User: Here are a target, the Holliday junction branch migration subunit RuvA from Pseudomonadota, and a 70-residue minibinder.

Target: MIGKLKGKVDAIGESHLVIDVNGVGYEVQASTKTLRNLKVGDDVALTIDTHVREDAIRLFGFQSEFERSWFRTLQTIQGVGAKVALSVLGVMAPQDLANAVAFGNWAAVEEAPGVGKKLAQRIVLELKDKAPALSLGGHNIPAGGAGMAAPGPSMPPSSLAFAEALSALTNLGYNPAQANAAVAVASQELGDAADTAALIKRSLKELAR

Starting binder: SDEAEYIIVGLFYLQLFLLAKEGGEFDDEFFEEMKEEVRNYARRERNPKIRREFLEFVEILDDVRRRLNQ

Backbone model:
Amino acid sequence: MIGKLKGKVDAIGESHLVIDVNGVGYEVQASTKTLRNLKVGDDVALTIDTHVREDAIRLFGFQSEFERSWFRTLQTIQGVGAKVALSVLGVMAPQDLANAVAFGNWAAVEEAPGVGKKLAQRIVLELKDKAPALSLGGHNIPAGGAGMAAPGPSMPPSSLAFAEALSALTNLGYNPAQANAAVAVASQELGDAADTAALIKRSLKELAR
Amino acid sequence: SDEAEYIIVGLFYLQLFLLAKEGGEFDDEFFEEMKEEVRNYARRERNPKIRREFLEFVEILDDVRRRLNQ
């Protein structure tokens, strides 16, 4: 996997650039915001997201790891692929997008080329629902809609959320016994209706003590 | 509003969750960049409860980084 490219800008198109890395030209798709800050001949270092298919390898370039994280986050939304995600990041810095979601400002997201009203509203709503809500002074605020529901074995929803939370924590480097204890505490406090994101958030707070 | 700030905290947790679902591959630049963004929100936040939520997330990022280096 290519994670970073550092070289010289060899060419700039409408939706891509070519980065010359020691004589090898890599075609990298990027947002209009990233492209307009560059000129042919510039030194450039981009964070890369690599998409591999049977017939193509596509490279997507970002100015930061944080921007790449938002690119991946946007693609969790139905109807948002790489092209739409780059379009949104072409008009909004990551913090502007976070604020737009938090304040329900779908009109700002609609400014992205190829993003109409329905898709802009979906982006804001789904990201707001996916963000775990925090308890406010002893009130339990239900987290918005569950994380991505995957087709899979028949399991009760509470068992699935628990298993997903445990898997995510072990992927973050917590040992399974420690992760299981933290998810158990989170499940008891949040109840059987807690989704995966709420369980993980509460578990991480438990583990950081 | 305070609700909007709690949603922003949640969006940081969401990004961490999605990275965890992808197998937990991070580099130091990710942690440093995310910590700086969270600190910017904490610096501007006047509500001490919400400011603590942002700072606790910084502590969580540090703990995750330490665990992944094991």
């Amino acid at each position: 996997m290519i994670g970073k490219l550092k070289g010289k800008v060899d060419a700039i198109g409408e939706s891509h650039l070519v980065i010359d890395v020691n004589g090898v030209g890599y075609e990298v798709q990027a947002s209009t915001k990233t492209l307009r800050n560059l000129k042919v001949g510039d030194d450039v270092a981009l964070t890369i997201d690599t998409h591999v298919r049977e017939d193509a390898i596509r490279l997507f370039g970002f100015q930061s790891e944080f921007e790449r994280s938002w690119f991946r986050t946007l693609q969790t939304i139905q109807g948002v692929g790489a092209k739409v995600a780059l379009s949104v990041l072409g008009v909004m810095a990551p913090q502007d997008l976070a604020n737009a979601v938090a304040f329900g400002n779908w009109a700002a997201v609609e400014e992205a080329p190829g993003v109409g009203k329905k898709l802009a509203q979906r982006i804001v709503l789904e990201l707001k629902d996916k963000a775990p809500a925090l308890s406010l002074g002893g009130h339990n605020i239900p987290a918005g809609g569950a994380g991505m529901a995957a087709p899979g074995p028949s399991m009760p929803p509470s068992s699935l959320a628990f298993a997903e939370a445990l898997s995510a924590l072990t992927n973050l480097g917590y040992n399974p016994a420690q992760a299981n204890a933290a998810v158990a505490v989170a499940s008891q406090e949040l109840g059987d209706a807690a989704d995966t994101a709420a369980l993980i958030k509460r578990s991480l707070k438990e583990l950081a003590r | 509003s305070d609700e909007a700030e709690y949603i922003i905290v949640g969006l940081f947790y969401l990004q961490l969750f999605l990275l965890a679902k992808e197998g937990g591959e991070f580099d130091d630049e990710f942690f440093e960049e995310m910590k700086e963004e969270v600190r910017n929100y904490a610096r501007r936040e006047r509500n001490p409860k919400i400011r603590r939520e942002f700072l606790e997330f910084v502590e969580i990022l540090d703990d995750v980084r330490r665990r992944l280096n094991q």

How does the binder sit?

Expert: All three of its helices touch RuvA. On helix 1, Leu11 lies against target Trp70, Ala98 and Val101, and Gln15 hydrogen-bonds to target Ser69 and Trp70. Helix 2 covers target Glu65 and Phe66, while helix 3 meets target Leu172, Tyr174 and Lys205. Every structure and binding effect here is computed, not measured. Each variant is compared with the parent, the best design so far.

User: Is binding preserved, improved or reduced following S1Y/E33K?

Expert: Reduced, by prediction. Binder Ser1 only grazes target Phe103, but binder Glu33 hydrogen-bonds to the backbone of target Glu65 and Phe66. Lysine cannot accept such bonds, a plausible cost, though the edits come together and the variant has no reliable pose.

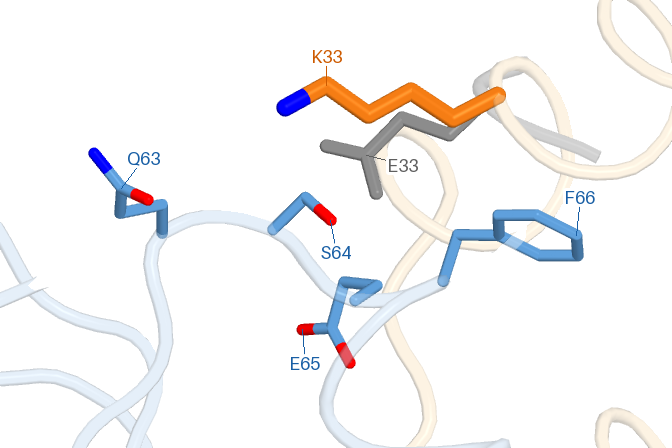
E33K laid onto the parent's pose near target Ser64, Glu65 and Phe66, with the old side chain gray, the new one orange and target residues blue. In every panel, a dashed line is a polar contact in that particular model; some don't hold up in repeat predictions, and the text doesn't count them.

User: Does Y6K/D63H weaken or strengthen the binder's grip?

Expert: It weakens the predicted grip. Binder Tyr6 rests on target Leu134, and binder Asp63 hydrogen-bonds to target Tyr174. Either contact could suffer, but the variant's placement is too uncertain to tell.

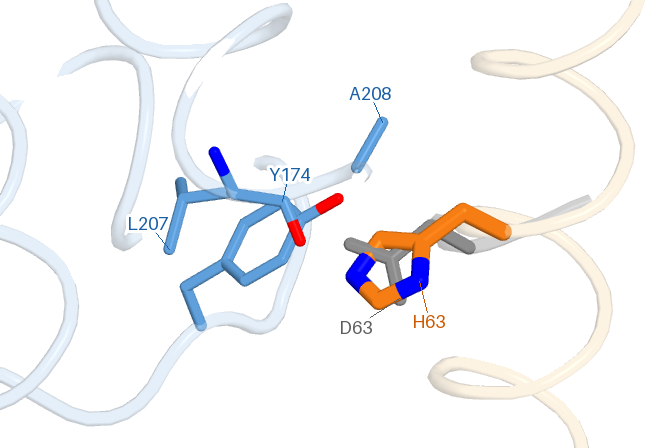
D63H beside target Tyr174, Leu207 and Ala208.

User: State how D27T/K49E alters the interaction.

Expert: The predicted interaction is enhanced, and this variant becomes the parent. Asp27, in a binder loop, sits near the likewise negative target Glu65. Threonine replaces that repulsion with a hydrogen bond, and binder Glu37 gains one to target Gln95. Binder position 49 has no lasting contact before or after, so Thr27 is the likelier contributor, though it is not tested alone.

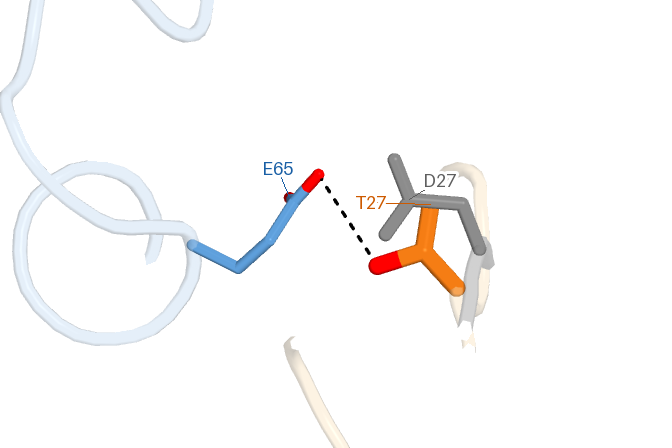
D27T beside target Glu65.

User: Would Q15H/G24F make the binder better?

Expert: Probably, yes: predicted binding is far better, and both edits carry forward. Binder His15 keeps glutamine's contacts with target Ser69 and Trp70 and adds a hydrogen bond to Thr73. In the binder loop, Gly24 hardly reaches target Arg72, whereas phenylalanine lies against Arg68, Ser69 and Arg72. Aromatic rings pack well along arginine side chains, so both edits may contribute.

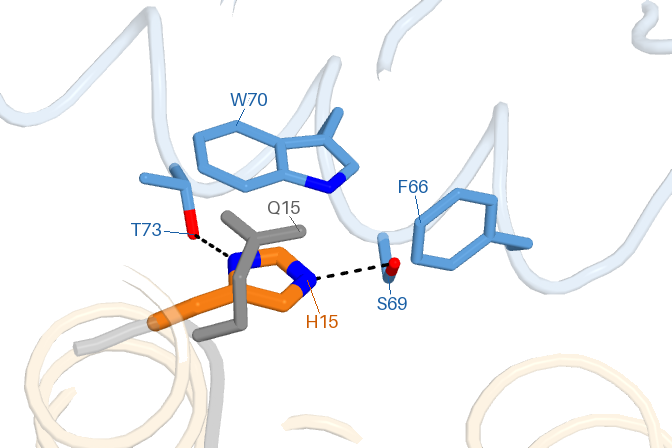
Q15H among target Phe66, Ser69, Trp70 and Thr73.

User: Is binding preserved, improved or reduced following F24E/F30S?

Expert: Greatly reduced in the prediction. Binder Phe24 covers target Arg68, Ser69 and Arg72, and Phe30 on binder helix 2 also touches Ser69. No dependable pose emerges, but removing both rings probably strips away packing that a negative charge near the arginines cannot replace.

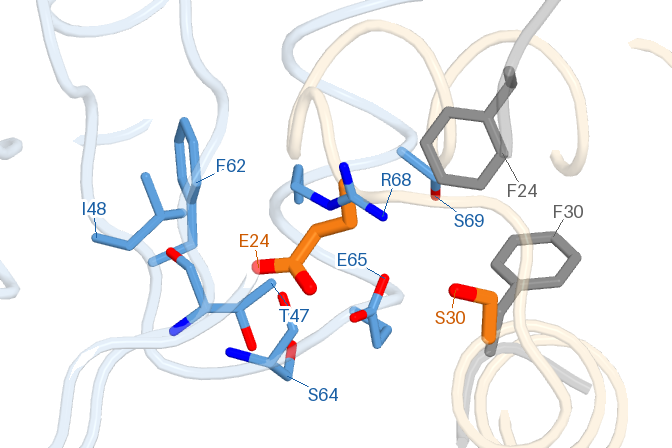
F24E/F30S laid onto the parent's pose near target Glu65, Arg68 and Ser69.

User: Does H15N weaken or strengthen the grip?

Expert: It sharply weakens the computed grip. Binder His15 bridges target Ser69 and Thr73 while leaning on Trp70. Asparagine may be too short to do the same, although the variant cannot be placed reliably.

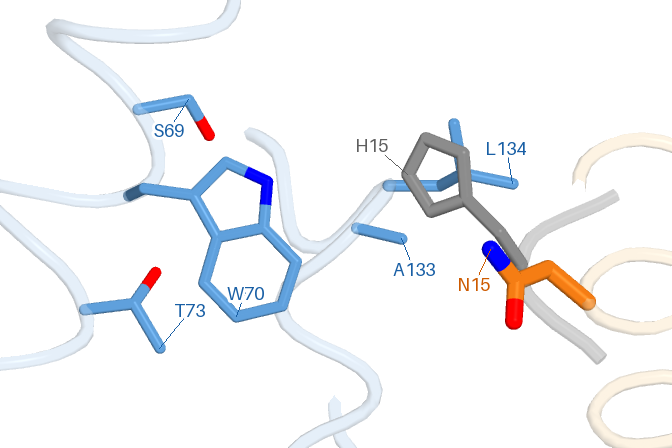
H15N with target Ser69, Trp70 and Thr73.

User: State how R44Q alters the interaction.

Expert: The predicted interaction is greatly diminished. Neither residue at this site on binder helix 2 holds a steady target contact. Elsewhere, binder Leu14, Glu22 and Phe24 lose touch with target Leu127, Thr76 and Arg68, respectively. The contacts do not explain how the edit causes this.

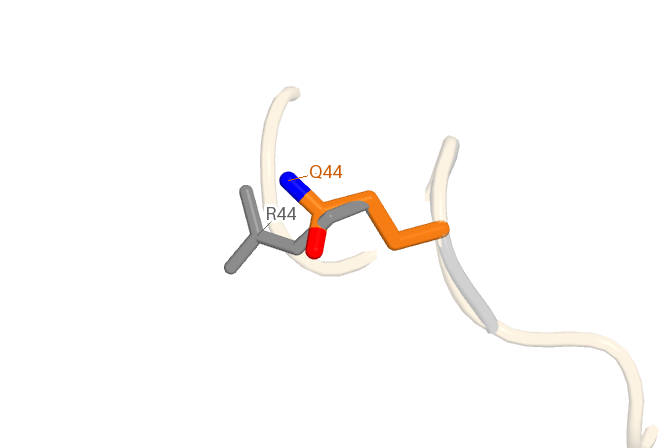
R44Q with the parent laid onto the new pose and no target residue close enough to draw.

User: Would H15M make the binder better?

Expert: Probably not; predicted binding looks far worse. The pose is unresolved, but methionine cannot reproduce histidine's hydrogen bonds to target Ser69 and Thr73, which suggests that hydrophobic bulk is insufficient here.

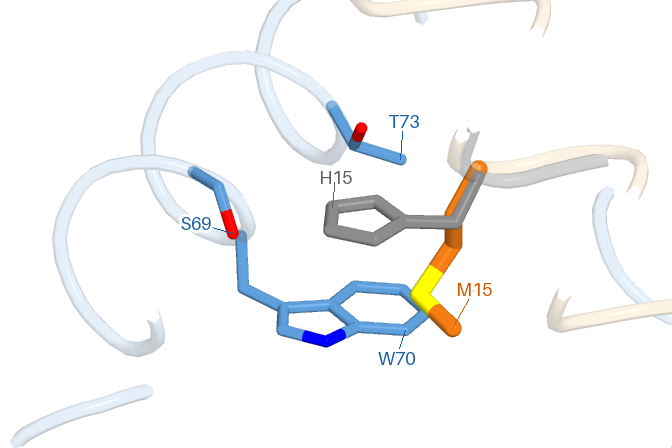
H15M laid onto the parent's pose by target Ser69, Trp70 and Thr73.

User: Is binding preserved, improved or reduced following L11Y/L68M?

Expert: It is predicted to fall steeply. Binder Leu11 nestles among target Ala98, Val101 and Leu127, and Leu68 on binder helix 3 touches target Leu172. Tyrosine may be too large and polar for the first patch, but with paired edits and no trustworthy pose, the cause stays open.

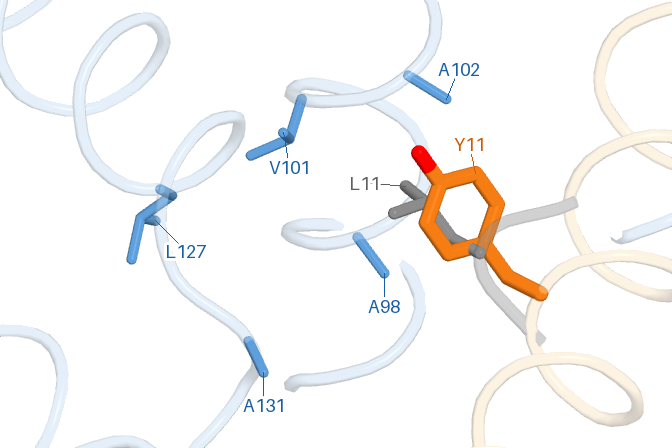
L11Y with target Ala98, Val101 and Leu127.

User: Does E33I weaken or strengthen the grip?

Expert: It greatly weakens the modelled grip. Isoleucine touches target Phe66 but gives up glutamate's packing against Ser64 and Glu65 and its backbone hydrogen bonds. A target helix begins here, and a carboxylate probably suits its exposed backbone NH groups.

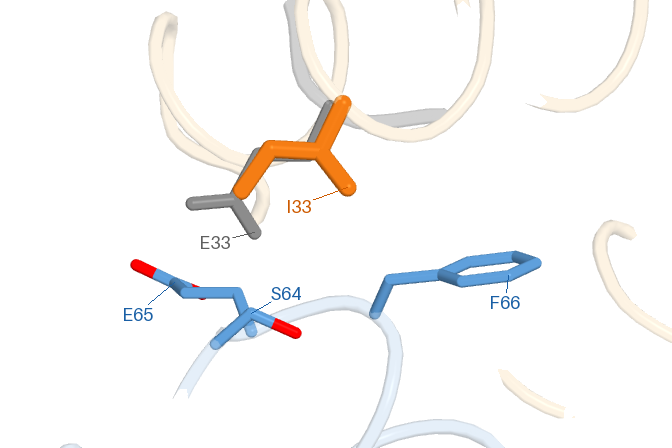
E33I beside target Ser64, Glu65 and Phe66.

User: State how L16W/E22N alters the interaction.

Expert: The computed interaction is diminished. On binder helix 1, Trp16 keeps leucine's contact with target Leu172 and reaches Leu204, which binder Tyr13 then no longer touches. Binder Asn22 only brushes target Thr76, where glutamate rests against it. The larger ring may merely displace a neighbour, though either edit could be responsible.

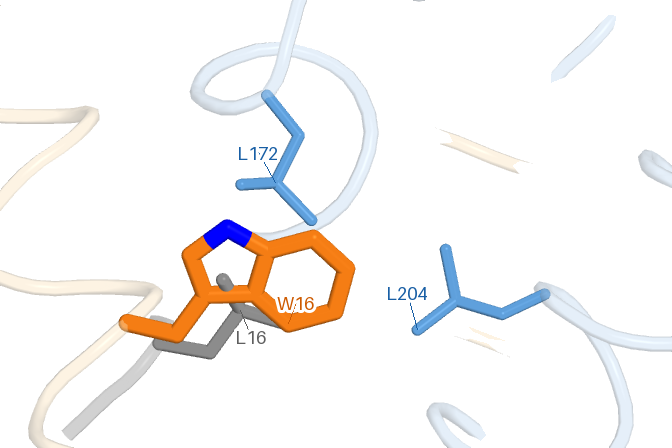
L16W beside target Leu172 and Leu204.

User: Would G10Y make the binder better?

Expert: Probably not; expected binding is far worse. Gly10 on binder helix 1 skims target Ala131 and Pro132. The variant has no convincing pose, perhaps because a tyrosine ring cannot fit where the helix passes this target loop.

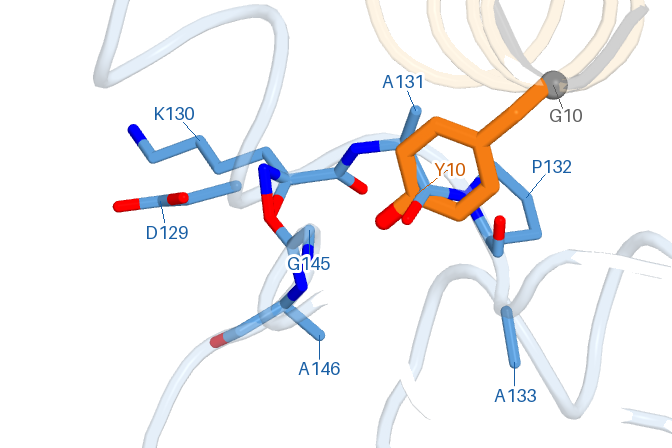
G10Y laid onto the parent's pose near target Lys130, Ala131 and Pro132.

User: Is binding preserved, improved or reduced following F24L?

Expert: Much reduced, by prediction. Leucine keeps the contact with target Arg72 but loses Arg68 and Ser69, and packing shifts along binder helix 1. This single edit suggests that the broad ring matters beyond simply being hydrophobic.

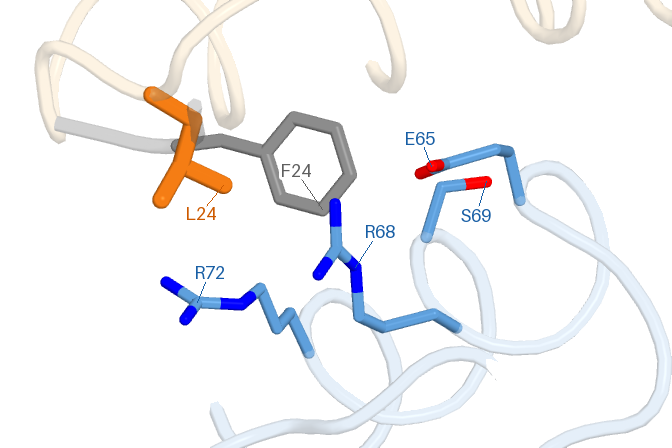
F24L beside target Arg68, Ser69 and Arg72.

User: Does I7T weaken or strengthen the grip?

Expert: It strengthens the predicted grip, so Thr7 joins the parent. On binder helix 1, isoleucine touches target Ala102 and Lys128, while threonine keeps only Ala102. Elsewhere, binder Glu53 gains a hydrogen bond to target Ser135. A smaller side chain may let the binder settle differently, but the local contacts do not explain the gain.

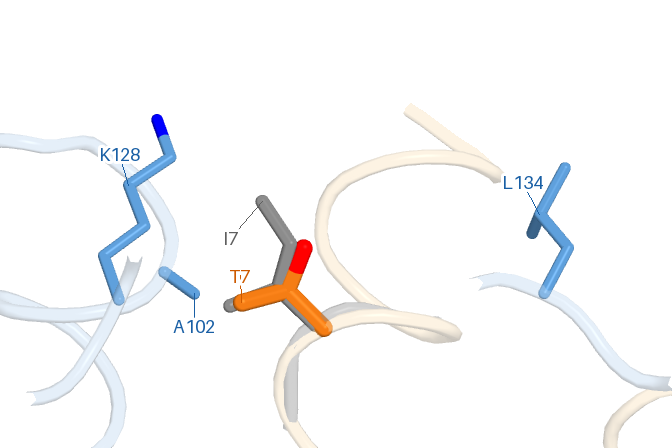
I7T with target Ala102, Lys128 and Leu134.

User: State how H15Q/D63H alters the interaction.

Expert: The modelled interaction is greatly diminished. Binder Gln15 still bonds to target Ser69 but touches Thr73 without a hydrogen bond. Binder His63 keeps the bond to target Tyr174 and adds contacts with Leu207 and Ala208. Losing His15 fits the other results at that position, though D63H also appears in an earlier weaker variant and may share the blame.

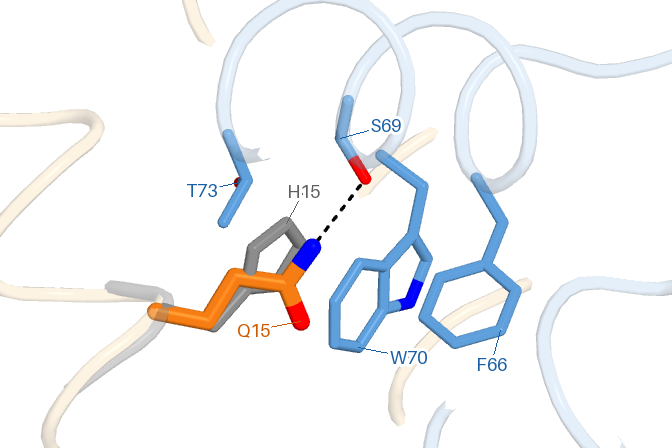
H15Q among target Phe66, Ser69, Trp70 and Thr73.

User: Would E33K/V64L make the binder better?

Expert: Probably not; the prediction is far worse. Lysine again removes the carboxylate that bonds to the backbone of target Glu65 and Phe66. On binder helix 3, Val64 fits against target Leu172 and Tyr174, which leucine might crowd. Both explanations are tentative without a reliable pose.

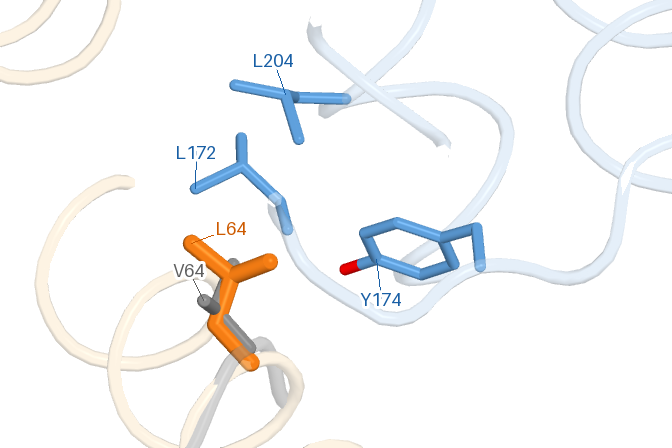
V64L laid onto the parent's pose near target Leu172, Tyr174 and Leu204.

User: Is binding preserved, improved or reduced following L11I/Y41S?

Expert: Predicted binding is reduced. Binder Ile11 retains target Trp70, Ala98 and Val101 and adds Ala102. On binder helix 2, Ser41 loses tyrosine's faint contact with target Gln95, Ala98 and Asn99. The bond from binder Glu53 to target Ser135 also disappears. These losses may matter, but neither edit is isolated.

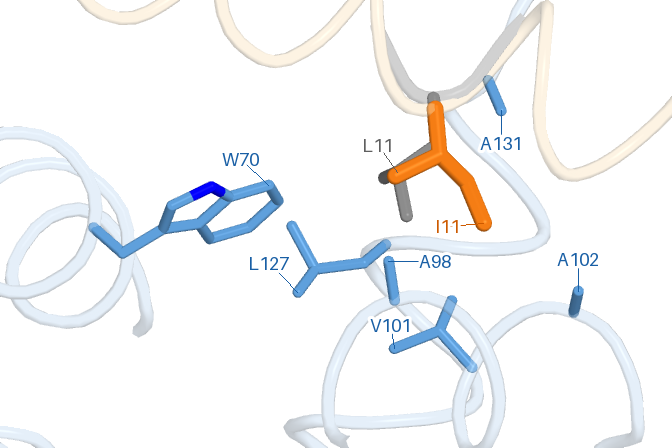
L11I among target Trp70, Ala98, Val101 and Ala102.

User: Which design ranks best overall?

Expert: The one carrying I7T/Q15H/G24F/D27T/K49E. It is predicted to bind far better than the start, with a confidently modelled interface.

Final binder: SDEAEYTIVGLFYLHLFLLAKEGFEFTDEFFEEMKEEVRNYARRERNPEIRREFLEFVEILDDVRRRLNQ

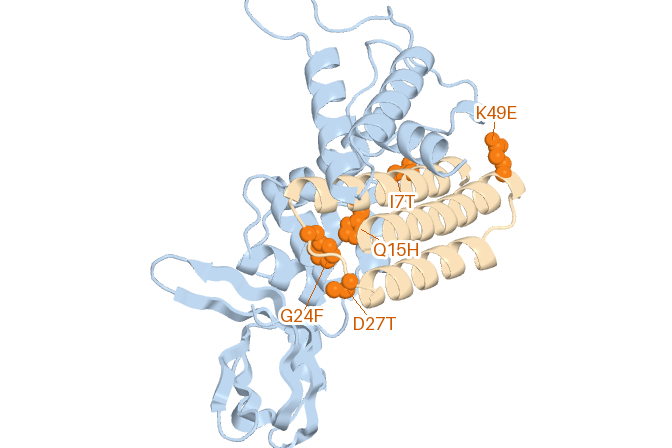
The whole final complex, with the target pale blue, the binder pale orange and side chains that differ from the start as orange spheres.

User: What does this target want from a binder?

Expert: The predictions most clearly favor three binder residues along the target stretch from Ser64 to Thr73. His15 supplies a ring that hydrogen-bonds to target Ser69 and Thr73, Phe24 spreads an aromatic face over target Arg68 and Arg72, and Glu33 offers a carboxylate to the backbone of target Glu65 and Phe66.

They also favor threonine over isoleucine at binder position 7 and, less certainly, a neutral polar residue at 27 beside target Glu65. The best design keeps aliphatic packing from binder Leu11 to target Ala98 and Val101, and from binder Leu16, Val64 and Leu68 to target Leu172, though these positions change only in paired edits.

On the binder, the predictions argue against bulk at Gly10, substitutes for His15, removing the ring at 24 and losing the acid at 33. They also favor keeping Arg44, a reminder that a residue can matter without steadily touching the target.